The binder covered a largely helical surface of an XRE family transcriptional regulator from Rhodanobacteraceae. A strip of alanine, valine, leucine and tryptophan side chains ran along this surface, bordered by charged residues, and the first two helices of the 92-residue minibinder lay against it.

Target sequence: MSATTNLLDKYKKVCSLASDNATAEKLGIGRAAVSKWRNGGGHPDADSVERMCIATGEKLAHWLPLIEAERARSPEIRKVWLRLAQAAAIVALAVNLSPAHAGTVSSAHNSTTLYIM

Starting binder sequence: SLIDQLERRILQDEREAFRRRMDFLKILAREALEASGDPALVSALVSGVRPMVEEDMPQVARDHRASIRRLRRDVREGKDEPVRREVLAALA

Here is the predicted structure of the unmutated complex.
């Protein structure tokens, strides 16, 4: 299942849309575009990805590089987007474990957990 | 020439692709700031990611240059009409 299809299905579910045609109407795009997304013949642009992320509560920094990797025709370009997706995941983790989040230290109470040098 | 037009289009497309990667860096910074509220942390994290956005894509550039050289060679070999059709299709 592609990242494009996964986000599209999340969007349909959250917005209670009965069909891909209804989804295309809500996104303001042609029905053929959504059909191409399903079969891998097309991919949403950044604006459509953002609209789906806003509606679903999903993070654009998570989904956009995955979808850009699917769009890429060159393995070199695809690798860059996949590395950016990994970087975005690491940034998200760092933000959630940051000392600037007072009270995030509670996970350290599992002191029997692995100590790494 | 039509080949020159294709070469200019390829360079423009590469600039636009770079701009899309820079735009992603802005998105990442925005969402990290929304989640953390800490501009110094966001600046540090984004600085670590920036080189990945600015990374050259030498294989893509080599492939484009090779394609252009092949088209120019084909014209020198008298294959003007097939080249013209290929370039017009690529520019469409």
């Amino acid at each position: 299942m592609s990242a494009t299809t996964n986000l599209l299905d999340k969007y349909k579910k959250v917005c209670s849309l009965a069909s891909d045609n209804a989804t295309a109407e809500k996104l303001g795009i042609g029905r053929a575009a959504v059909s191409k997304w399903r079969n891998g013949g097309g991919h949403p642009d950044a604006d459509s990805v953002e609209r789906m992320c806003i509606a679903t509560g999903e993070k654009l920094a998570h989904w956009l590089p995955l979808i850009e990797a699917e769009r890429a025709r060159s393995p070199e370009i695809r690798k860059v987007w996949l590395r950016l997706a990994q970087a975005a995941a690491i940034v998200a983790l760092a933000v959630n474990l940051s000392p600037a989040h007072a009270g995030t230290v509670s996970s350290a109470h599992n002191s029997t957990t692995l100590y790494i040098m | 020439s039509l080949i020159d037009q294709l070469e200019r289009r390829i360079l423009q497309d590469e600039r636009e692709a770079f701009r899309r990667r820079m735009d992603f860096l802005k998105i990442l910074a925005r969402e990290a700031l929304e989640a953390s509220g800490d501009p110094a942390l966001v600046s540090a994290l984004v600085s670590g990611v920036r080189p990945m956005v600015e990374e050259d894509m030498p294989q893509v550039a080599r492939d484009h240059r090779a394609s252009i050289r092949r088209l120019r060679r084909d014209v020198r070999e008298g294959k003007d009409e097939p080249v013209r059709r290929e370039v017009l299709a690529a520019l469409a």

All structures and outcomes here were computed, and none was checked by experiment. Each mutant of the binder was made from the best design so far, called the reference, and compared with it.

## Mutant 1: E31S+L41M+L45W

With E31S+L41M+L45W, computed binding went down, and the starting design remained the reference. Binder Glu31 had hydrogen-bonded to the backbone of target Leu60 and Ala61, whereas the short serine only grazed Ala61. Binder Trp45 kept leucine's contact with target Val91 but not Ala94, and Met41 was as marginal as the leucine it replaced. The binder also shifted. The missing hydrogen bonds were a plausible cause, though their effect was not isolated.

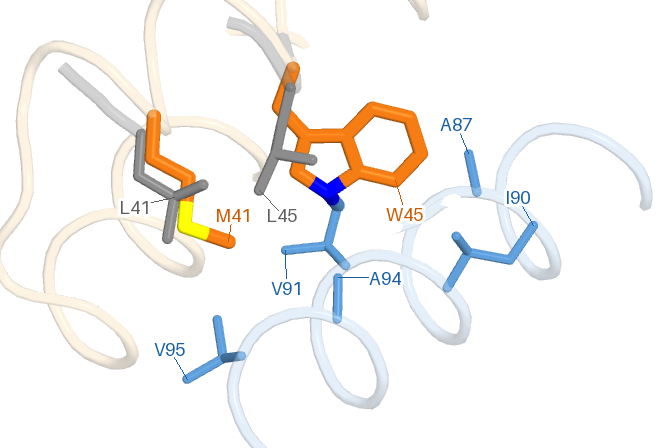
L45W and L41M near target Val91, Ala94 and Val95, with the old binder overlaid on the new pose, old side chains in gray, new ones in orange and target residues in blue. Throughout, dashed lines are the polar contacts of just the one model drawn; the discussion ignores those that don't recur across predictions.

## Mutant 2: R20K+I27V+V60I

R20K+I27V+V60I was more likely to bind, by the model, and became the reference. Binder Arg20 had hardly reached target Glu68 and Trp81; lysine lay against both and formed a salt bridge with Glu68, despite the target's positive Arg71 nearby. Binder Val27 still met target Leu60 and Ala61. Binder Ile60 lost a backbone hydrogen bond to target Glu76 but reached Val80.

As the binder resettled, its Asp13 paired with target Arg73 and its Ala17 met Ile77, while its Glu55 lost a salt bridge to Arg83. The gain belonged to the three mutations together.

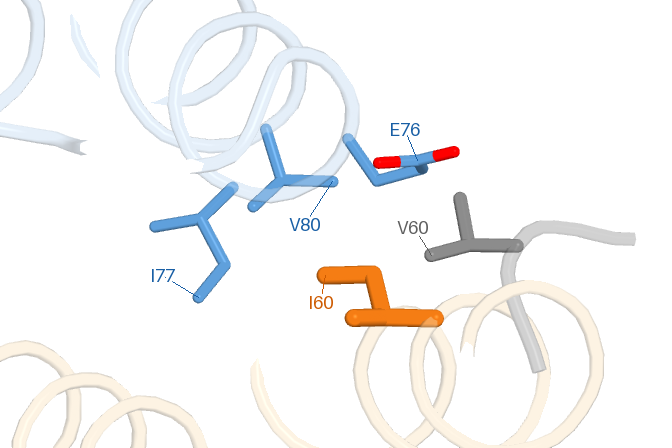
V60I beside target Glu76, Ile77 and Val80, with the old binder overlaid on the new pose.

## Mutant 3: R21M

Computed binding went up with R21M, which was carried forward into a new reference. Arginine and methionine at this site on the binder's first helix touched the same target residues, Val80, Trp81 and Leu84, so the contacts alone did not explain the gain. Methionine probably suited this nonpolar patch because it offered a long, flexible chain without a charge that is costly to shield from water.

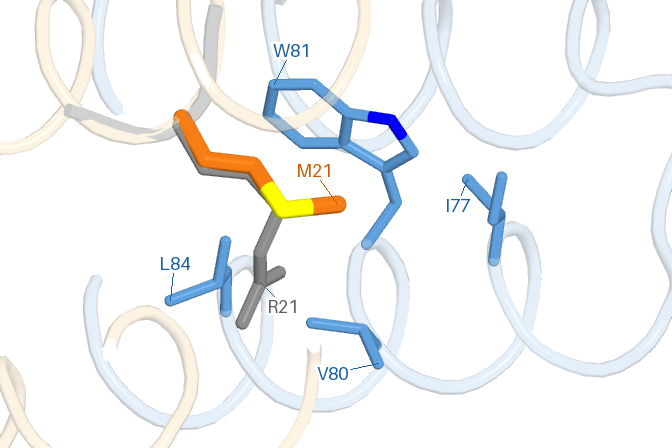
R21M among target Ile77, Val80, Trp81 and Leu84.

## Mutant 4: E31Q

E31Q left computed binding about the same, and the reference stood. Binder Gln31 kept the hydrogen bond to the backbone of target Ala61 and the contact with Lys59, but let go of Leu60. A neutral amide can still accept a hydrogen bond, so the negative charge appeared dispensable.

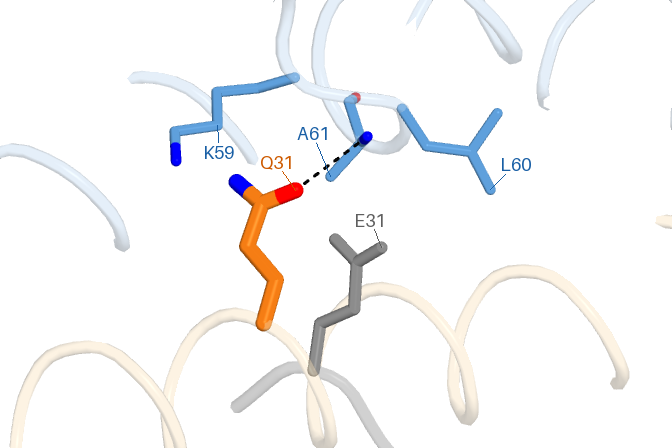
E31Q beside target Lys59, Leu60 and Ala61.

## Mutant 5: D13W+M21L+M52D

The model made D13W+M21L+M52D far less likely to bind, and it was discarded. No reliable placement emerged, so only the old contacts offered clues. Tryptophan could not replace binder Asp13 in its salt bridge to target Arg73. Binder Met52 had rested on target Arg83, Leu84 and Ala87, a partly nonpolar site that might resist aspartate. The milder M21L could not be judged separately.

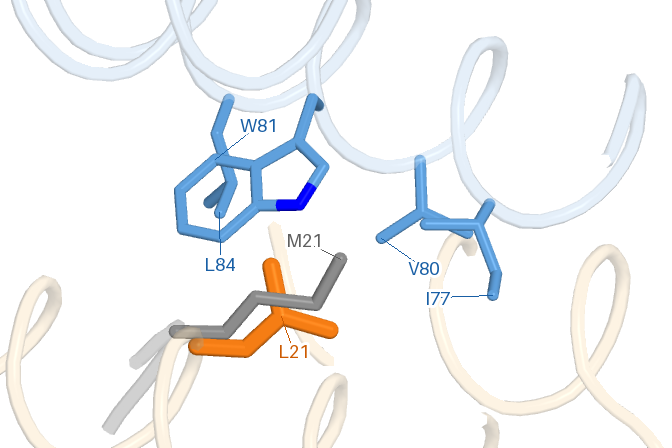
M21L with target Val80, Trp81 and Leu84.

## Mutant 6: K20P+F24G+A32M

Computed binding fell steeply with K20P+F24G+A32M, leaving the reference in place. The model could not position this binder with confidence. Glycine removed the binder's Phe24 ring from among target Ala61, Pro65, Trp81 and Leu84, and proline removed the charge that paired with target Glu68. Both residues also tend to destabilize helices. Binder Ala32 had only skimmed target Val91 and Val95, and methionine's effect there was unknown.

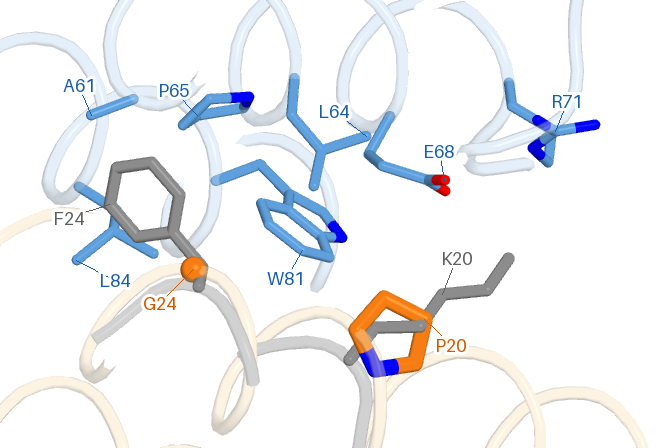
F24G and K20P with target Pro65, Glu68, Trp81 and Leu84.

## Mutant 7: E31D

By the model, E31D was about as likely to bind as the reference and did not replace it. Binder Asp31 lost contact with target Lys59 but still hydrogen-bonded to the backbone of Leu60 and Ala61. Together with the glutamine result, this suggested that reaching the backbone mattered more than exact length or charge.

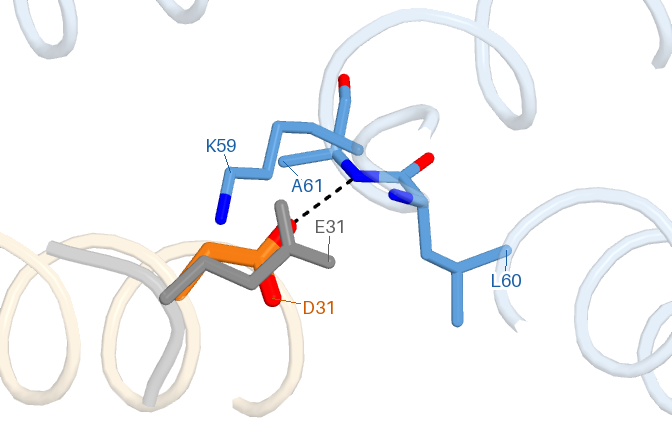
E31D next to target Lys59, Leu60 and Ala61.

## Mutant 8: D38N

D38N made no real difference to computed binding and was not kept. Binder Asp38, in a loop, had only brushed target Ala100, and asparagine found no lasting partner. So peripheral a residue probably had little to contribute.

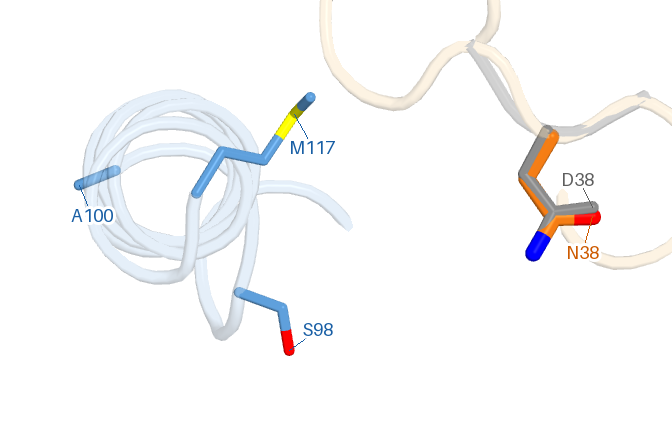
D38N with target Ser98 and Ala100.

## Mutant 9: F24M+V27W+E31I

F24M+V27W+E31I was less likely to bind, by the model, and was set aside. Binder Met24 retained target Pro65 and Leu84 but lost Ala61 and Trp81, while the bulky binder Trp27 lost target Leu60. Binder Ile31, whose side chain cannot form hydrogen bonds, moved to target Leu114. The binder changed position, and the salt bridge from its Arg30 to target Glu50 broke. Nonpolar character alone apparently could not replace a good fit.

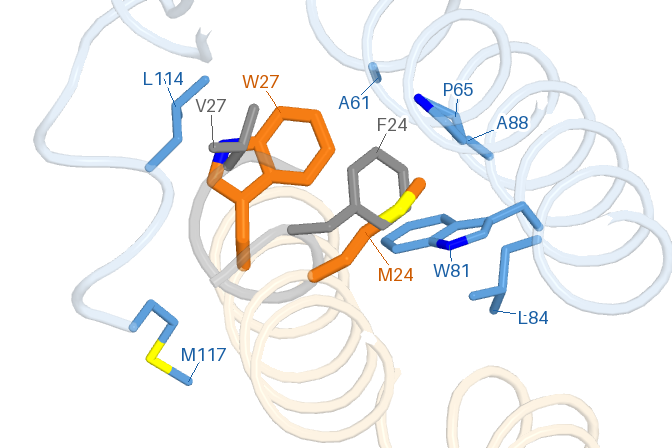
F24M and V27W near target Ala61, Pro65, Trp81 and Leu84, with the old binder overlaid on the new pose.

## Mutant 10: A35L

Computed binding held steady with A35L, so the reference was retained. Binder Ala35 had sat against target Val95 and hydrogen-bonded through its backbone to His101. Leucine made only glancing contact with these and with target Lys59, suggesting that this edge of the interface had no pocket to reward extra bulk.

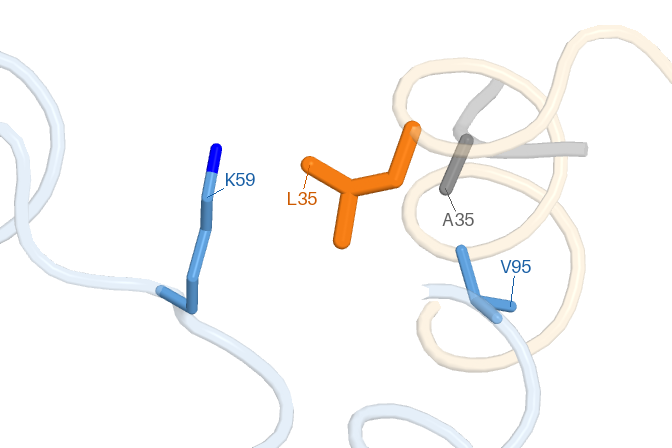
A35L between target Lys59 and Val95.

## Mutant 11: S36N

S36N was neither more nor less likely to bind, by the model, and was not adopted. Binder Ser36 had touched target Val95, whereas asparagine only brushed Val95 and His101. The neighboring binder Ala35 also lost Val95, so close contact with that valine seemed to count for little.

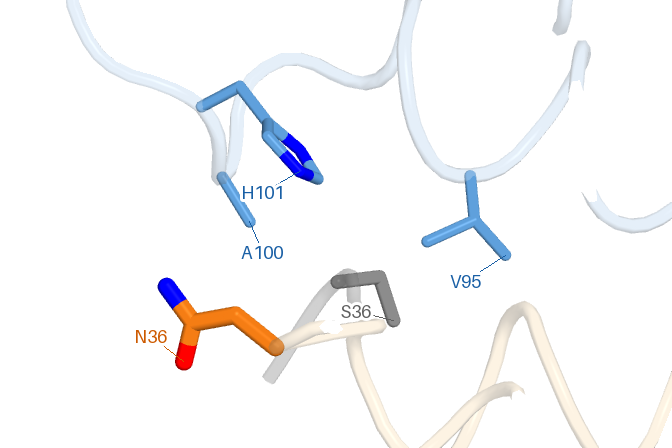
S36N near target Val95, Ala100 and His101.

## Mutant 12: A17G+F24I+E31A

A17G+F24I+E31A sent computed binding far down and was dropped. Binder Gly17 lacked the methyl group that had met target Ile77. Binder Ile24 gained target Leu64 but lost Trp81, and binder Ala31 could not maintain the hydrogen bonds to the target backbone. The binder slid, parting its Asp13 from target Arg73. New nonpolar contacts elsewhere apparently did not make up for these combined losses.

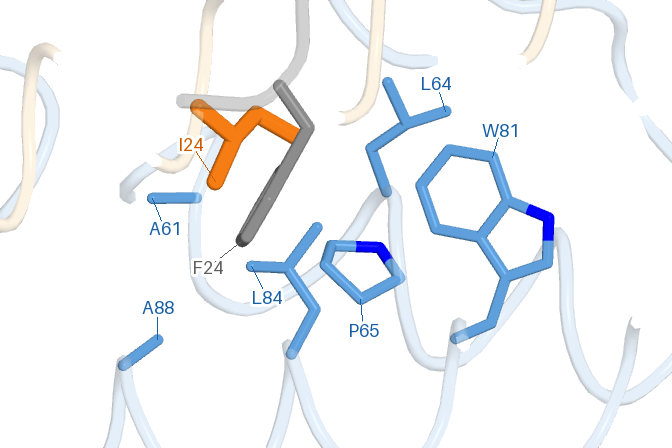
F24I among target Ala61, Leu64, Pro65, Trp81 and Leu84, with the old binder overlaid on the new pose.

## Mutant 13: R9L+M21P+M57Y

The mutant R9L+M21P+M57Y was much less likely to bind, by the model, and the reference stayed. Binder Leu9 still touched target Arg73 without arginine's like charge, but the binder's Asp13 lost its salt bridge there. Binder Pro21 kept only Trp81 of methionine's target partners, and binder Tyr57 lost target Ile77. Proline, which both shortened the side chain and could distort the helix, was a likely but unproven cause.

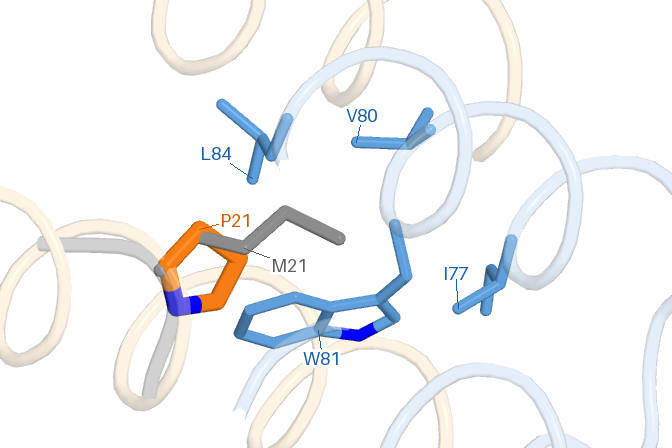
M21P facing target Val80, Trp81 and Leu84.

## Mutant 14: F24Y+L28Y+R30E

With F24Y+L28Y+R30E, computed binding was essentially unchanged, as was the reference. Binder Tyr24 kept all of phenylalanine's partners, added target Leu64 and hydrogen-bonded to the backbone of Ala61. Binder Tyr28 added target Ala87 to leucine's Ala88 and Val91. Binder Glu30, now negative, lost the salt bridge to target Glu50. Gains and losses may have cancelled, or each may have been small.

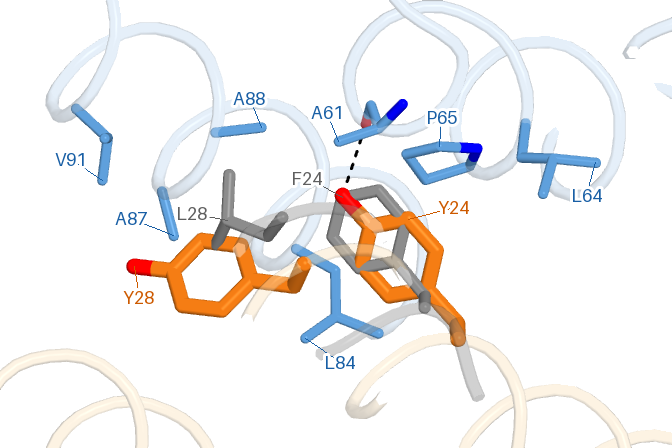
F24Y and L28Y along target Ala61, Pro65, Leu84, Ala88 and Val91.

## Mutant 15: K20Y+F24L+S36P

A large drop in computed binding followed K20Y+F24L+S36P, which was not carried forward. Binder Tyr20 still touched target Trp81 but could not form the salt bridge to Glu68. Binder Leu24 kept target Ala61 and Pro65 while losing Trp81 and Leu84, and binder Pro36 traded target Val95 for Ala100 and His101. The binder moved, pulling its Val27 and Arg30 away from their partners. The loss of the ring at binder position 24 may again have contributed.

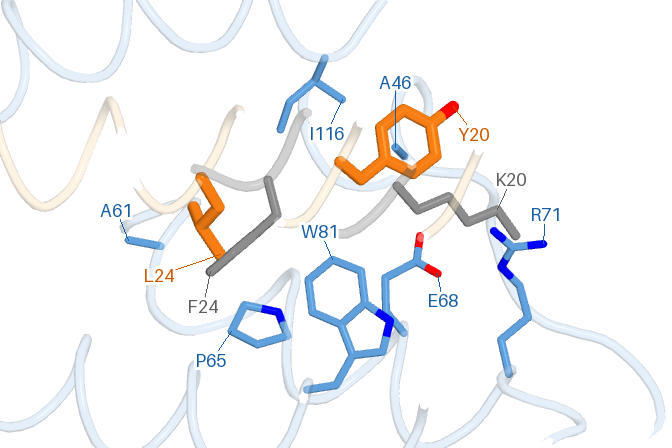
F24L and K20Y near target Ala61, Pro65, Glu68 and Trp81, with the old binder overlaid on the new pose.

## Mutant 16: L45K

L45K neither raised nor lowered computed binding appreciably, and leucine was retained. Lys45, on the binder's second helix, touched target Val91 and Ala94 just as leucine had. Its hydrocarbon stem could presumably cover them while its charged tip stayed in water.

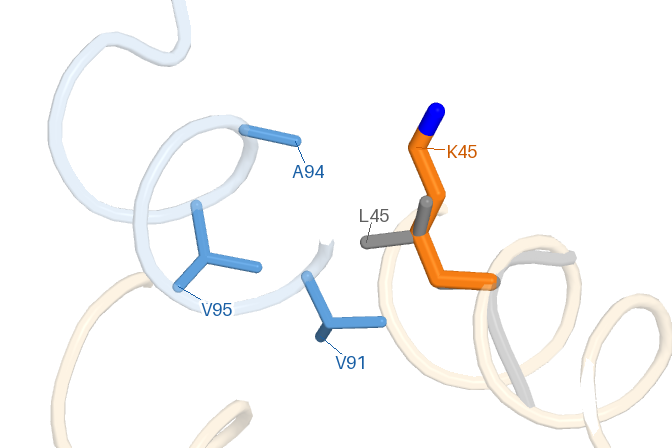
L45K against target Val91, Ala94 and Val95.

## Mutant 17: V27I+A35V+E86G

The model found V27I+A35V+E86G about as likely to bind as the reference, which stood. Binder Ile27 met target Leu60 and Ala61 as valine had, hinting that the earlier I27V had contributed little. Binder Val35 kept target Val95 and reached Asn96, but lost the hydrogen bond to His101. Position 86, on the binder's third helix, had no stable contact with the target before or after.

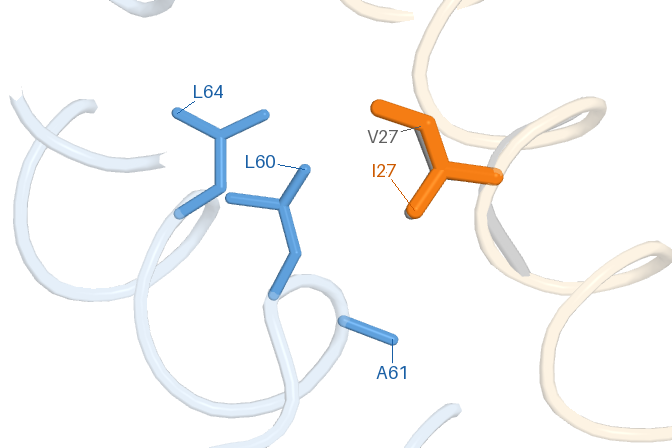
V27I beside target Leu60, Ala61 and Leu64.

## The final design

The best design was mutant 3, which carried R20K+R21M+I27V+V60I. By the model, it was far more likely to bind than the starting design, and its interface was predicted with confidence.

Final binder sequence: SLIDQLERRILQDEREAFRKMMDFLKVLAREALEASGDPALVSALVSGVRPMVEEDMPQIARDHRASIRRLRRDVREGKDEPVRREVLAALA

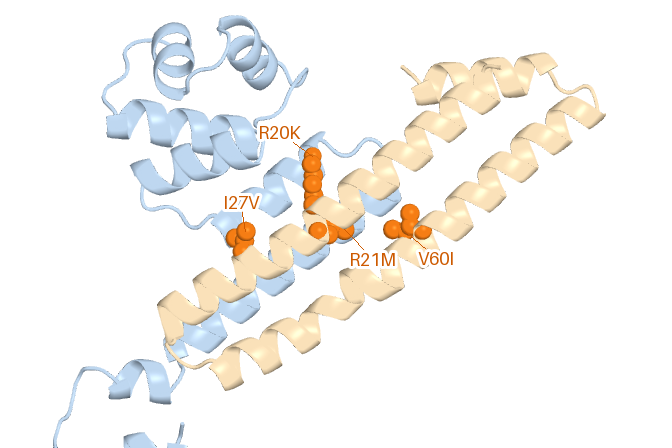
The whole final complex, with the target in pale blue, the binder in pale orange and the side chains that differ from the start as orange spheres.

## What the predictions favored

The predictions favored a nonpolar core built on the binder's first helix. Methionine at position 21, against target Val80, Trp81 and Leu84, was the only improvement traced to a single mutation. Position 24 appeared to need an aromatic ring, phenylalanine or tyrosine, spanning target Ala61, Pro65, Trp81 and Leu84. Every mutant without one fared worse, although each carried other mutations too. Valine or isoleucine suited position 27, and leucine or tyrosine fitted position 28. From the binder's second helix, Val49, Met52 and Val53 covered target Leu84 and Ala87, though their individual worth was not established.

Around this core, the predictions favored well-placed polar groups. Binder position 31 took glutamate, glutamine or aspartate, each able to hydrogen-bond to the target backbone at Ala61. Binder Lys20 and Asp13 complemented target Glu68 and Arg73, and their salt bridges arrived with an improvement. Binder positions 35, 36, 38 and 45 tolerated the single mutations tried but gained nothing from them.

The changes to avoid, all inferred from combined mutants, were proline or glycine in the contacting stretch of the first helix, a nonaromatic residue at position 24, a side chain at position 31 that could not bond to the target backbone, and possibly aspartate in place of Met52.